The target was a bacterial phasin domain-containing protein.

Target sequence: MNQKQTQAKQTKEKKMDQKQMMKQMLEMNKMACDNAFQSIVTIQEQTQAMTNKFIEQASWLPAEAKKAIDEWLASYKKGREDFKKLVDTAYANMLKSF

Starting binder: SGELVAEGRRLAYEGGAELHSALAFLVAIRADTPEKLELGRQGRRIANRYYADARRFSLTGEQRRRVDRRRRRFERRFRRLLRRAERRVRRRSS

Folding the sequences together gives this model.
Amino acid sequence: MNQKQTQAKQTKEKKMDQKQMMKQMLEMNKMACDNAFQSIVTIQEQTQAMTNKFIEQASWLPAEAKKAIDEWLASYKKGREDFKKLVDTAYANMLKSF
Amino acid sequence: SGELVAEGRRLAYEGGAELHSALAFLVAIRADTPEKLELGRQGRRIANRYYADARRFSLTGEQRRRVDRRRRRFERRFRRLLRRAERRVRRRSS
Repeated sequence: MNQKQTQAKQTKEKKMDQKQMMKQMLEMNKMACDNAFQSIVTIQEQTQAMTNKFIEQASWLPAEAKKAIDEWLASYKKGREDFKKLVDTAYANMLKSF
Repeated sequence: SGELVAEGRRLAYEGGAELHSALAFLVAIRADTPEKLELGRQGRRIANRYYADARRFSLTGEQRRRVDRRRRRFERRFRRLLRRAERRVRRRSS
């Protein structure tokens, strides 16, 4: 075995170790992000419940105003769901490198 | 990921603040009874609670100043609407 072959093997092993550590960091980061995302879900669900309860007390508001609020609530939920999909896709793409 | 979490929480509370500001405006614009007037004040309290939480989860002074500016703008507009609604309630009760 010559020193050139041994040096290349050691360099390859070092790159594999660094790559595996990067993958583990990304996986840990994704899990932390998922856990934290649940707090966002909770806030939005509480907001929707509060809004619905408020609208019940304001039954005299025009139907068009109530419809606009319902559409806003739907967009609020969809925006969260779309953001989560984008984050999940970004992590999946980064993890393909490992 | 701590920054992503805080940013997401701030945006969720800021959205709730804007929504309840709009609800408070809708009620105050139309309030012509003491009960409707009090409902408008309830909407104001809810919106301000959401602004406080949006500020709490702001990461930077710039973000906090932005939230504070939005809350102050809401408060100025709501006070004008509330004064108009109070006059309407007085006129209808005389």

All structures were computed, and every verdict on binding comes from a prediction about the interface, not a measurement.

The first step, Y50S in the binder's second helix, underperformed the starting design in silico. The tyrosine had packed against target T47 and hydrogen-bonded to it. Serine kept its hydroxyl but was probably too short to reach, and binder H20 also lost its packing and hydrogen bond with target T51. The starting design remained the reference.

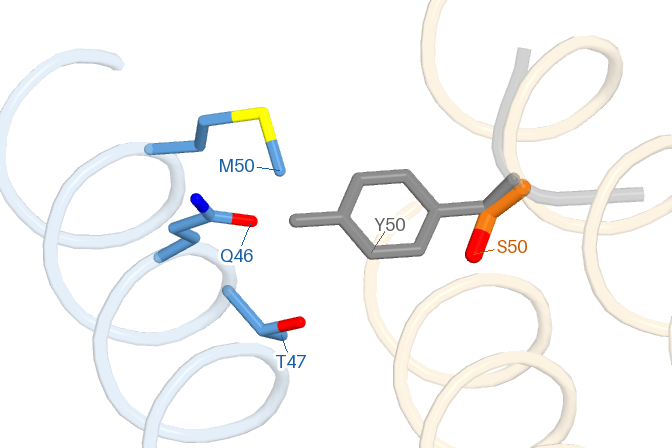
Y50S near target Q46, T47 and M50, with the old side chain gray, the new one orange and target residues blue. The close-ups each come from a single predicted structure, whose polar contacts are dashed; only those that persist from model to model count as bonds in the text.

I46S, a turn earlier in that helix, made no appreciable difference in silico and was not kept. Isoleucine had rested on target M50, which serine only grazed. Binder Y50 picked up contact with that methionine, perhaps making up for the loss.

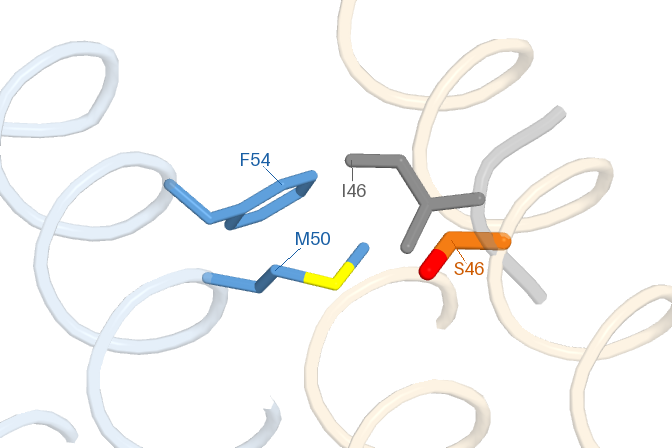
I46S beside target M50 and F54.

L19I, in the first helix, outperformed the reference in silico. Leucine had touched target T51, I69 and W72, whereas isoleucine lay against W72 and Y76. Binder E18 and A22 also came onto W72, and L26 reached target L61. Isoleucine is similarly hydrophobic but branches closer to the backbone, a shape that may have seated the helix better against these aromatic rings. This design became the reference.

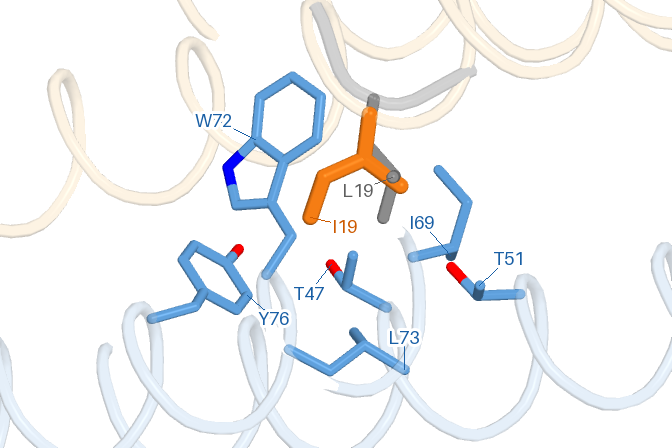
L19I among target T47, T51, I69, W72, L73 and Y76.

With K36W, in the second helix, the design underperformed by a wide margin in silico. Lysine had packed on W60, in a target loop, and tryptophan spread onto Q57 and A58 as well. Meanwhile, binder E18, H20 and L26 lost packing against target W72, T51 and A65, respectively. A rigid, bulky ring may have fitted here less readily than the flexible lysine, and the mutation was dropped.

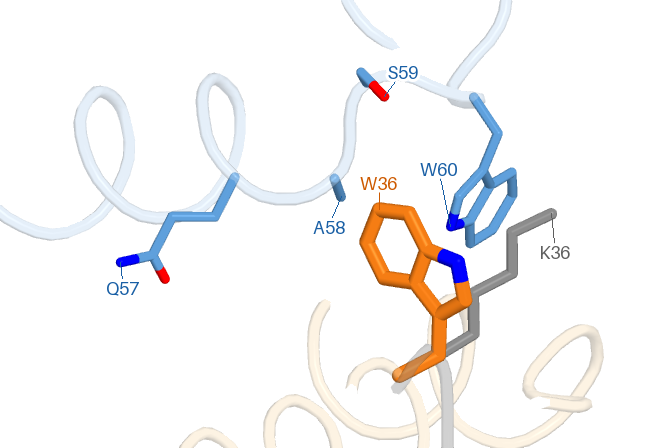
K36W next to target Q57, A58, S59 and W60.

Q42E performed on a par with the reference in silico and was set aside. This second-helix glutamine had only brushed target F54 and Q57, and glutamate still brushed F54. Such a marginal position apparently had little to gain or lose from a negative charge.

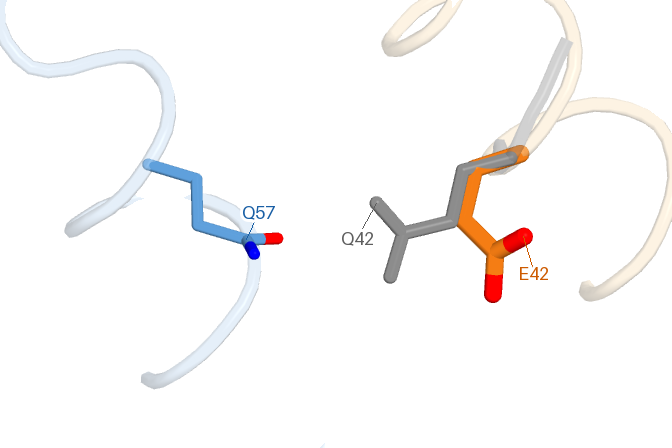
Q42E near target Q57.

The next step, G15Q in the first helix, outperformed the reference in silico. Glycine had scarcely met target Y76, while glutamine packed on that ring and hydrogen-bonded to target Q44. The start of the helix also rearranged: binder L4 left target F83 for C33 and A36, and V5 gained target N35, although A12 lost its backbone hydrogen bond to Y76. Glutamine plausibly helped by filling an empty space with a well-placed amide, and it also favors helices more than glycine does. The new reference carried both L19I and G15Q.

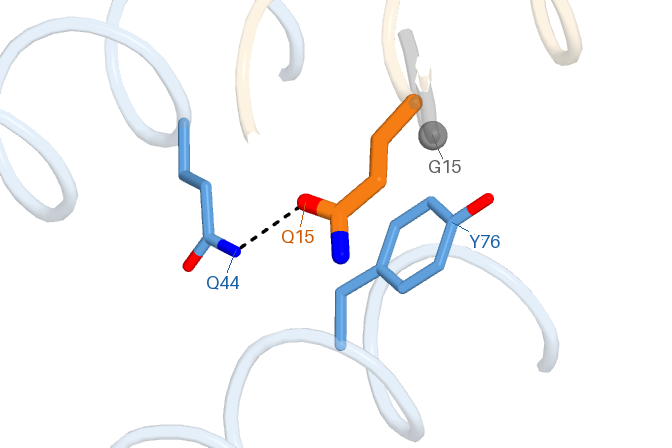
G15Q with target Q44 and Y76.

V27E, toward the end of the first helix, underperformed in silico and was discarded. Like valine, glutamate packed on target F54 and W60, and it added a hydrogen bond to W60. However, binder L23 lost target I55, L26 lost A65, and V5 lost N35. A longer, charged side chain was probably a poor match for this hydrophobic patch.

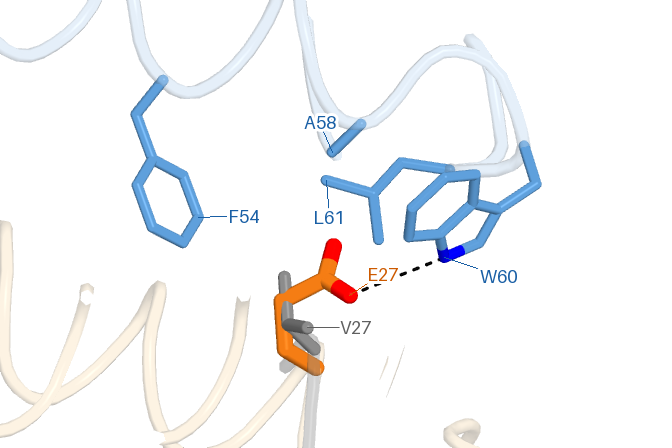
V27E among target F54, A58, W60 and L61.

In silico, V5S neither outperformed nor underperformed the reference, which stayed as it was. Valine, near the binder's N-terminus, had touched target N35 and A36. Serine retained only A36, while binder R9 gained contact with target S39. Valine's hydrophobic bulk seemed dispensable.

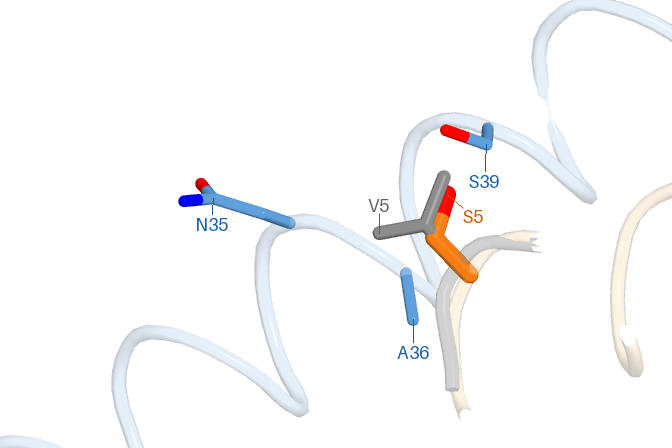
V5S near target N35, A36 and S39.

L39N, in the second helix, came out level with the reference in silico and was not adopted. Leucine had covered target F54, Q57 and A58. Asparagine kept A58 and hydrogen-bonded to W60, while binder L23 and L26 shed some packing. Either the new bond offset those losses or the lost contacts mattered little.

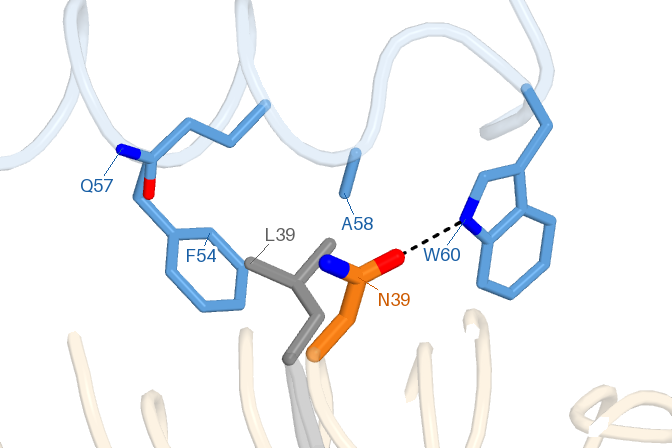
L39N beside target F54, Q57, A58 and W60.

V27Y underperformed severely in silico and was dropped. Tyrosine kept valine's contacts with target F54 and W60, added A58 and L61, and hydrogen-bonded to the F54 backbone. Yet binder L23 came away from target T51 and I55. Both replacements for V27 were larger and more polar, and both cost L23 its contact with I55, suggesting that a compact hydrophobic residue let the helix sit closer.

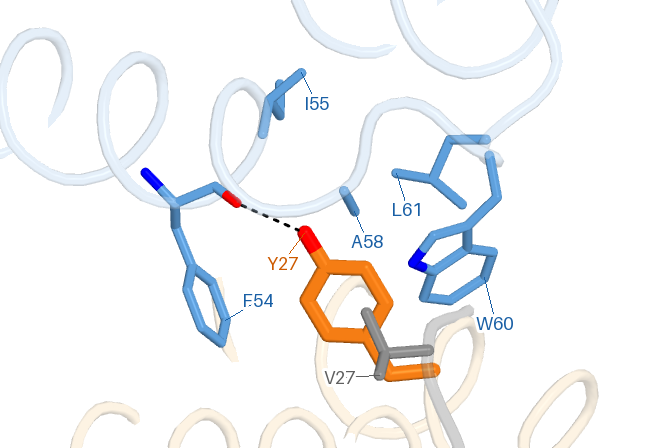
V27Y among target F54, I55, A58, W60 and L61.

Trimming the side chain with L39A left performance essentially unchanged in silico, so leucine stayed. Alanine only skimmed target F54, giving up Q57 and A58, and binder L26 lost target L61. With no new hydrogen bond to compensate, this suggested that leucine's packing had contributed little.

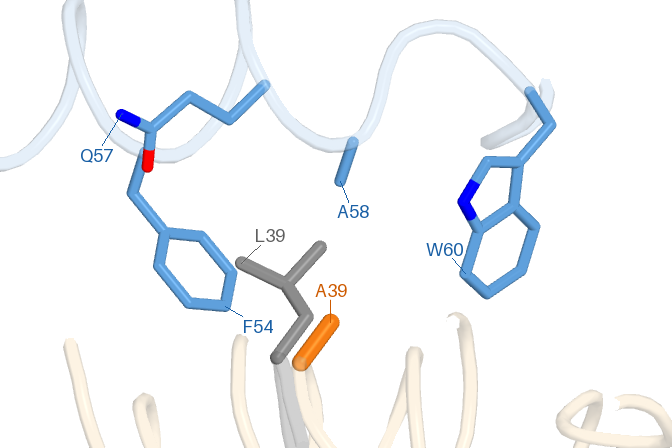
L39A near target F54, Q57, A58 and W60.

L39S likewise matched the reference in silico and was not retained. Serine made only glancing contact with target F54 and A58, where leucine had packed, and binder L23 and L26 lost target T51 and L61, respectively. A small polar residue was evidently tolerated too.

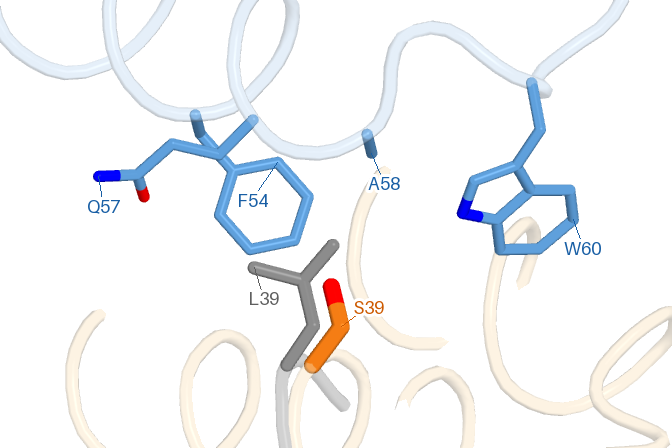
L39S near target F54, Q57, A58 and W60.

Reversing a charge in the third helix with R79E had no clear effect in silico, and the reference stood. Neither arginine nor glutamate made lasting contact with the target, which probably explained the indifference.

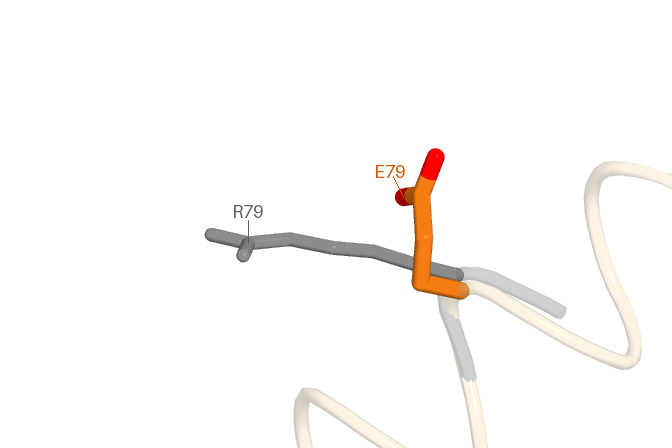
R79E, with no target residue close enough to be drawn.

K36F fell far behind, underperforming the reference in silico, and was discarded. Phenylalanine packed on target W60 just as lysine had, so the contacts did not explain the drop. Since both aromatic replacements fared badly, lysine's positive charge or flexibility may have been what mattered.

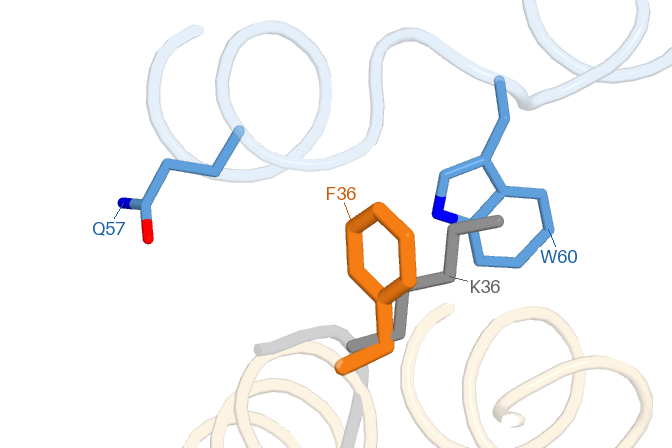
K36F next to target Q57 and W60.

For L39E, the in silico result was about even with the reference, and the mutation was left out. Like asparagine, glutamate gave up leucine's packing on target F54 and Q57, kept A58 and hydrogen-bonded to W60. The same kind of bond had accompanied a worse result at binder position 27, so charge appeared easier to accommodate here.

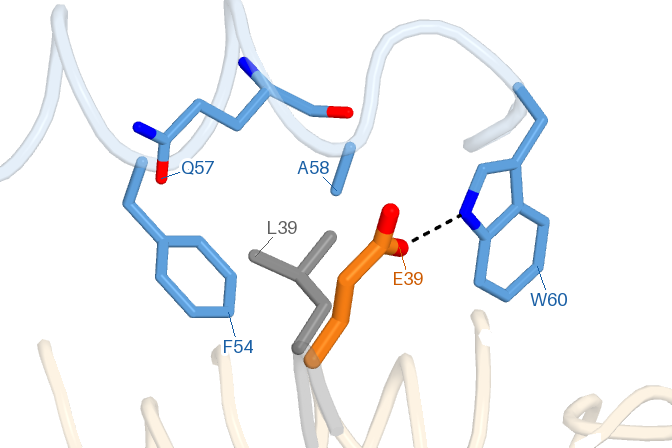
L39E beside target F54, Q57, A58 and W60.

V5E also tied with the reference in silico and was not carried forward. Glutamate kept valine's contact with target A36, lost N35 and formed a hydrogen bond to target S39. As with serine, the position accepted a polar residue without any predicted benefit.

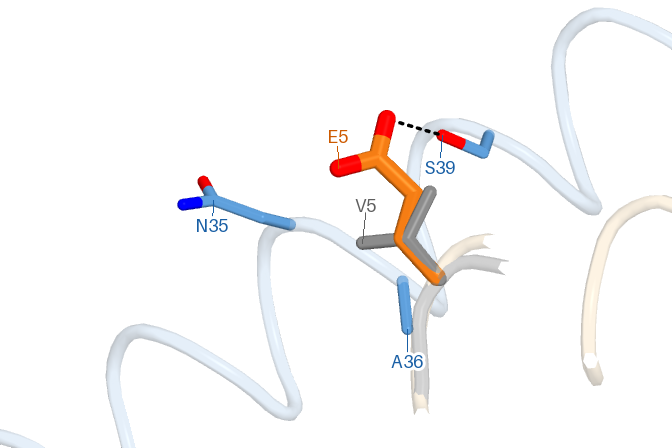
V5E near target N35, A36 and S39.

The best design overall combined L19I and G15Q. It far outperformed the starting binder in silico, and its interface was predicted with confidence.

Final binder: SGELVAEGRRLAYEQGAEIHSALAFLVAIRADTPEKLELGRQGRRIANRYYADARRFSLTGEQRRRVDRRRRRFERRFRRLLRRAERRVRRRSS

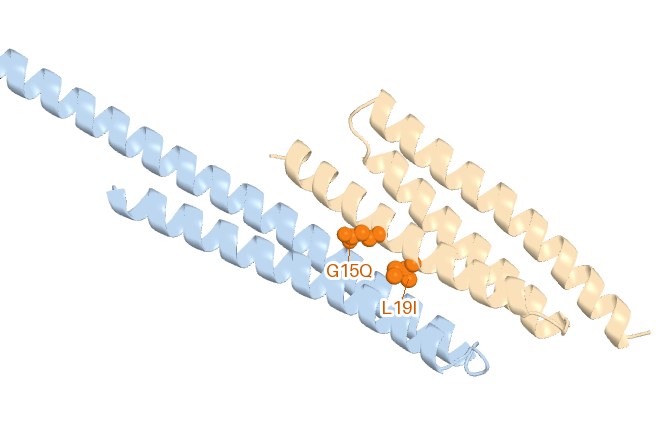
The final complex, with the target pale blue, the binder pale orange and the side chains that differ from the start shown as orange spheres.

For this target, the predictions favored a binder whose first helix lay closely along a largely hydrophobic surface. They preferred glutamine at binder position 15, reaching target Q44 and Y76, and isoleucine at 19, which in the final model packed among target T51, W72, L73 and Y76. Position 27 did best with a compact hydrophobic valine against target F54 and W60. In the second helix, the models favored a flexible, positively charged lysine at 36 beside target W60, and a tyrosine at 50 long enough to bond with target T47. Binder L4, A12, H20, L23, L26 and R30 also lined the interface, although their importance was never tested by mutation.

Binder positions 5, 39, 42, 46 and 79 tolerated the replacements tried. The changes to avoid, by these predictions, were aromatic rings at 36, larger or charged side chains at 27, and shortening the side chain at 50. Extra contacts or hydrogen bonds at a mutated residue did not reliably improve predicted binding, particularly when its neighbors lost their own packing.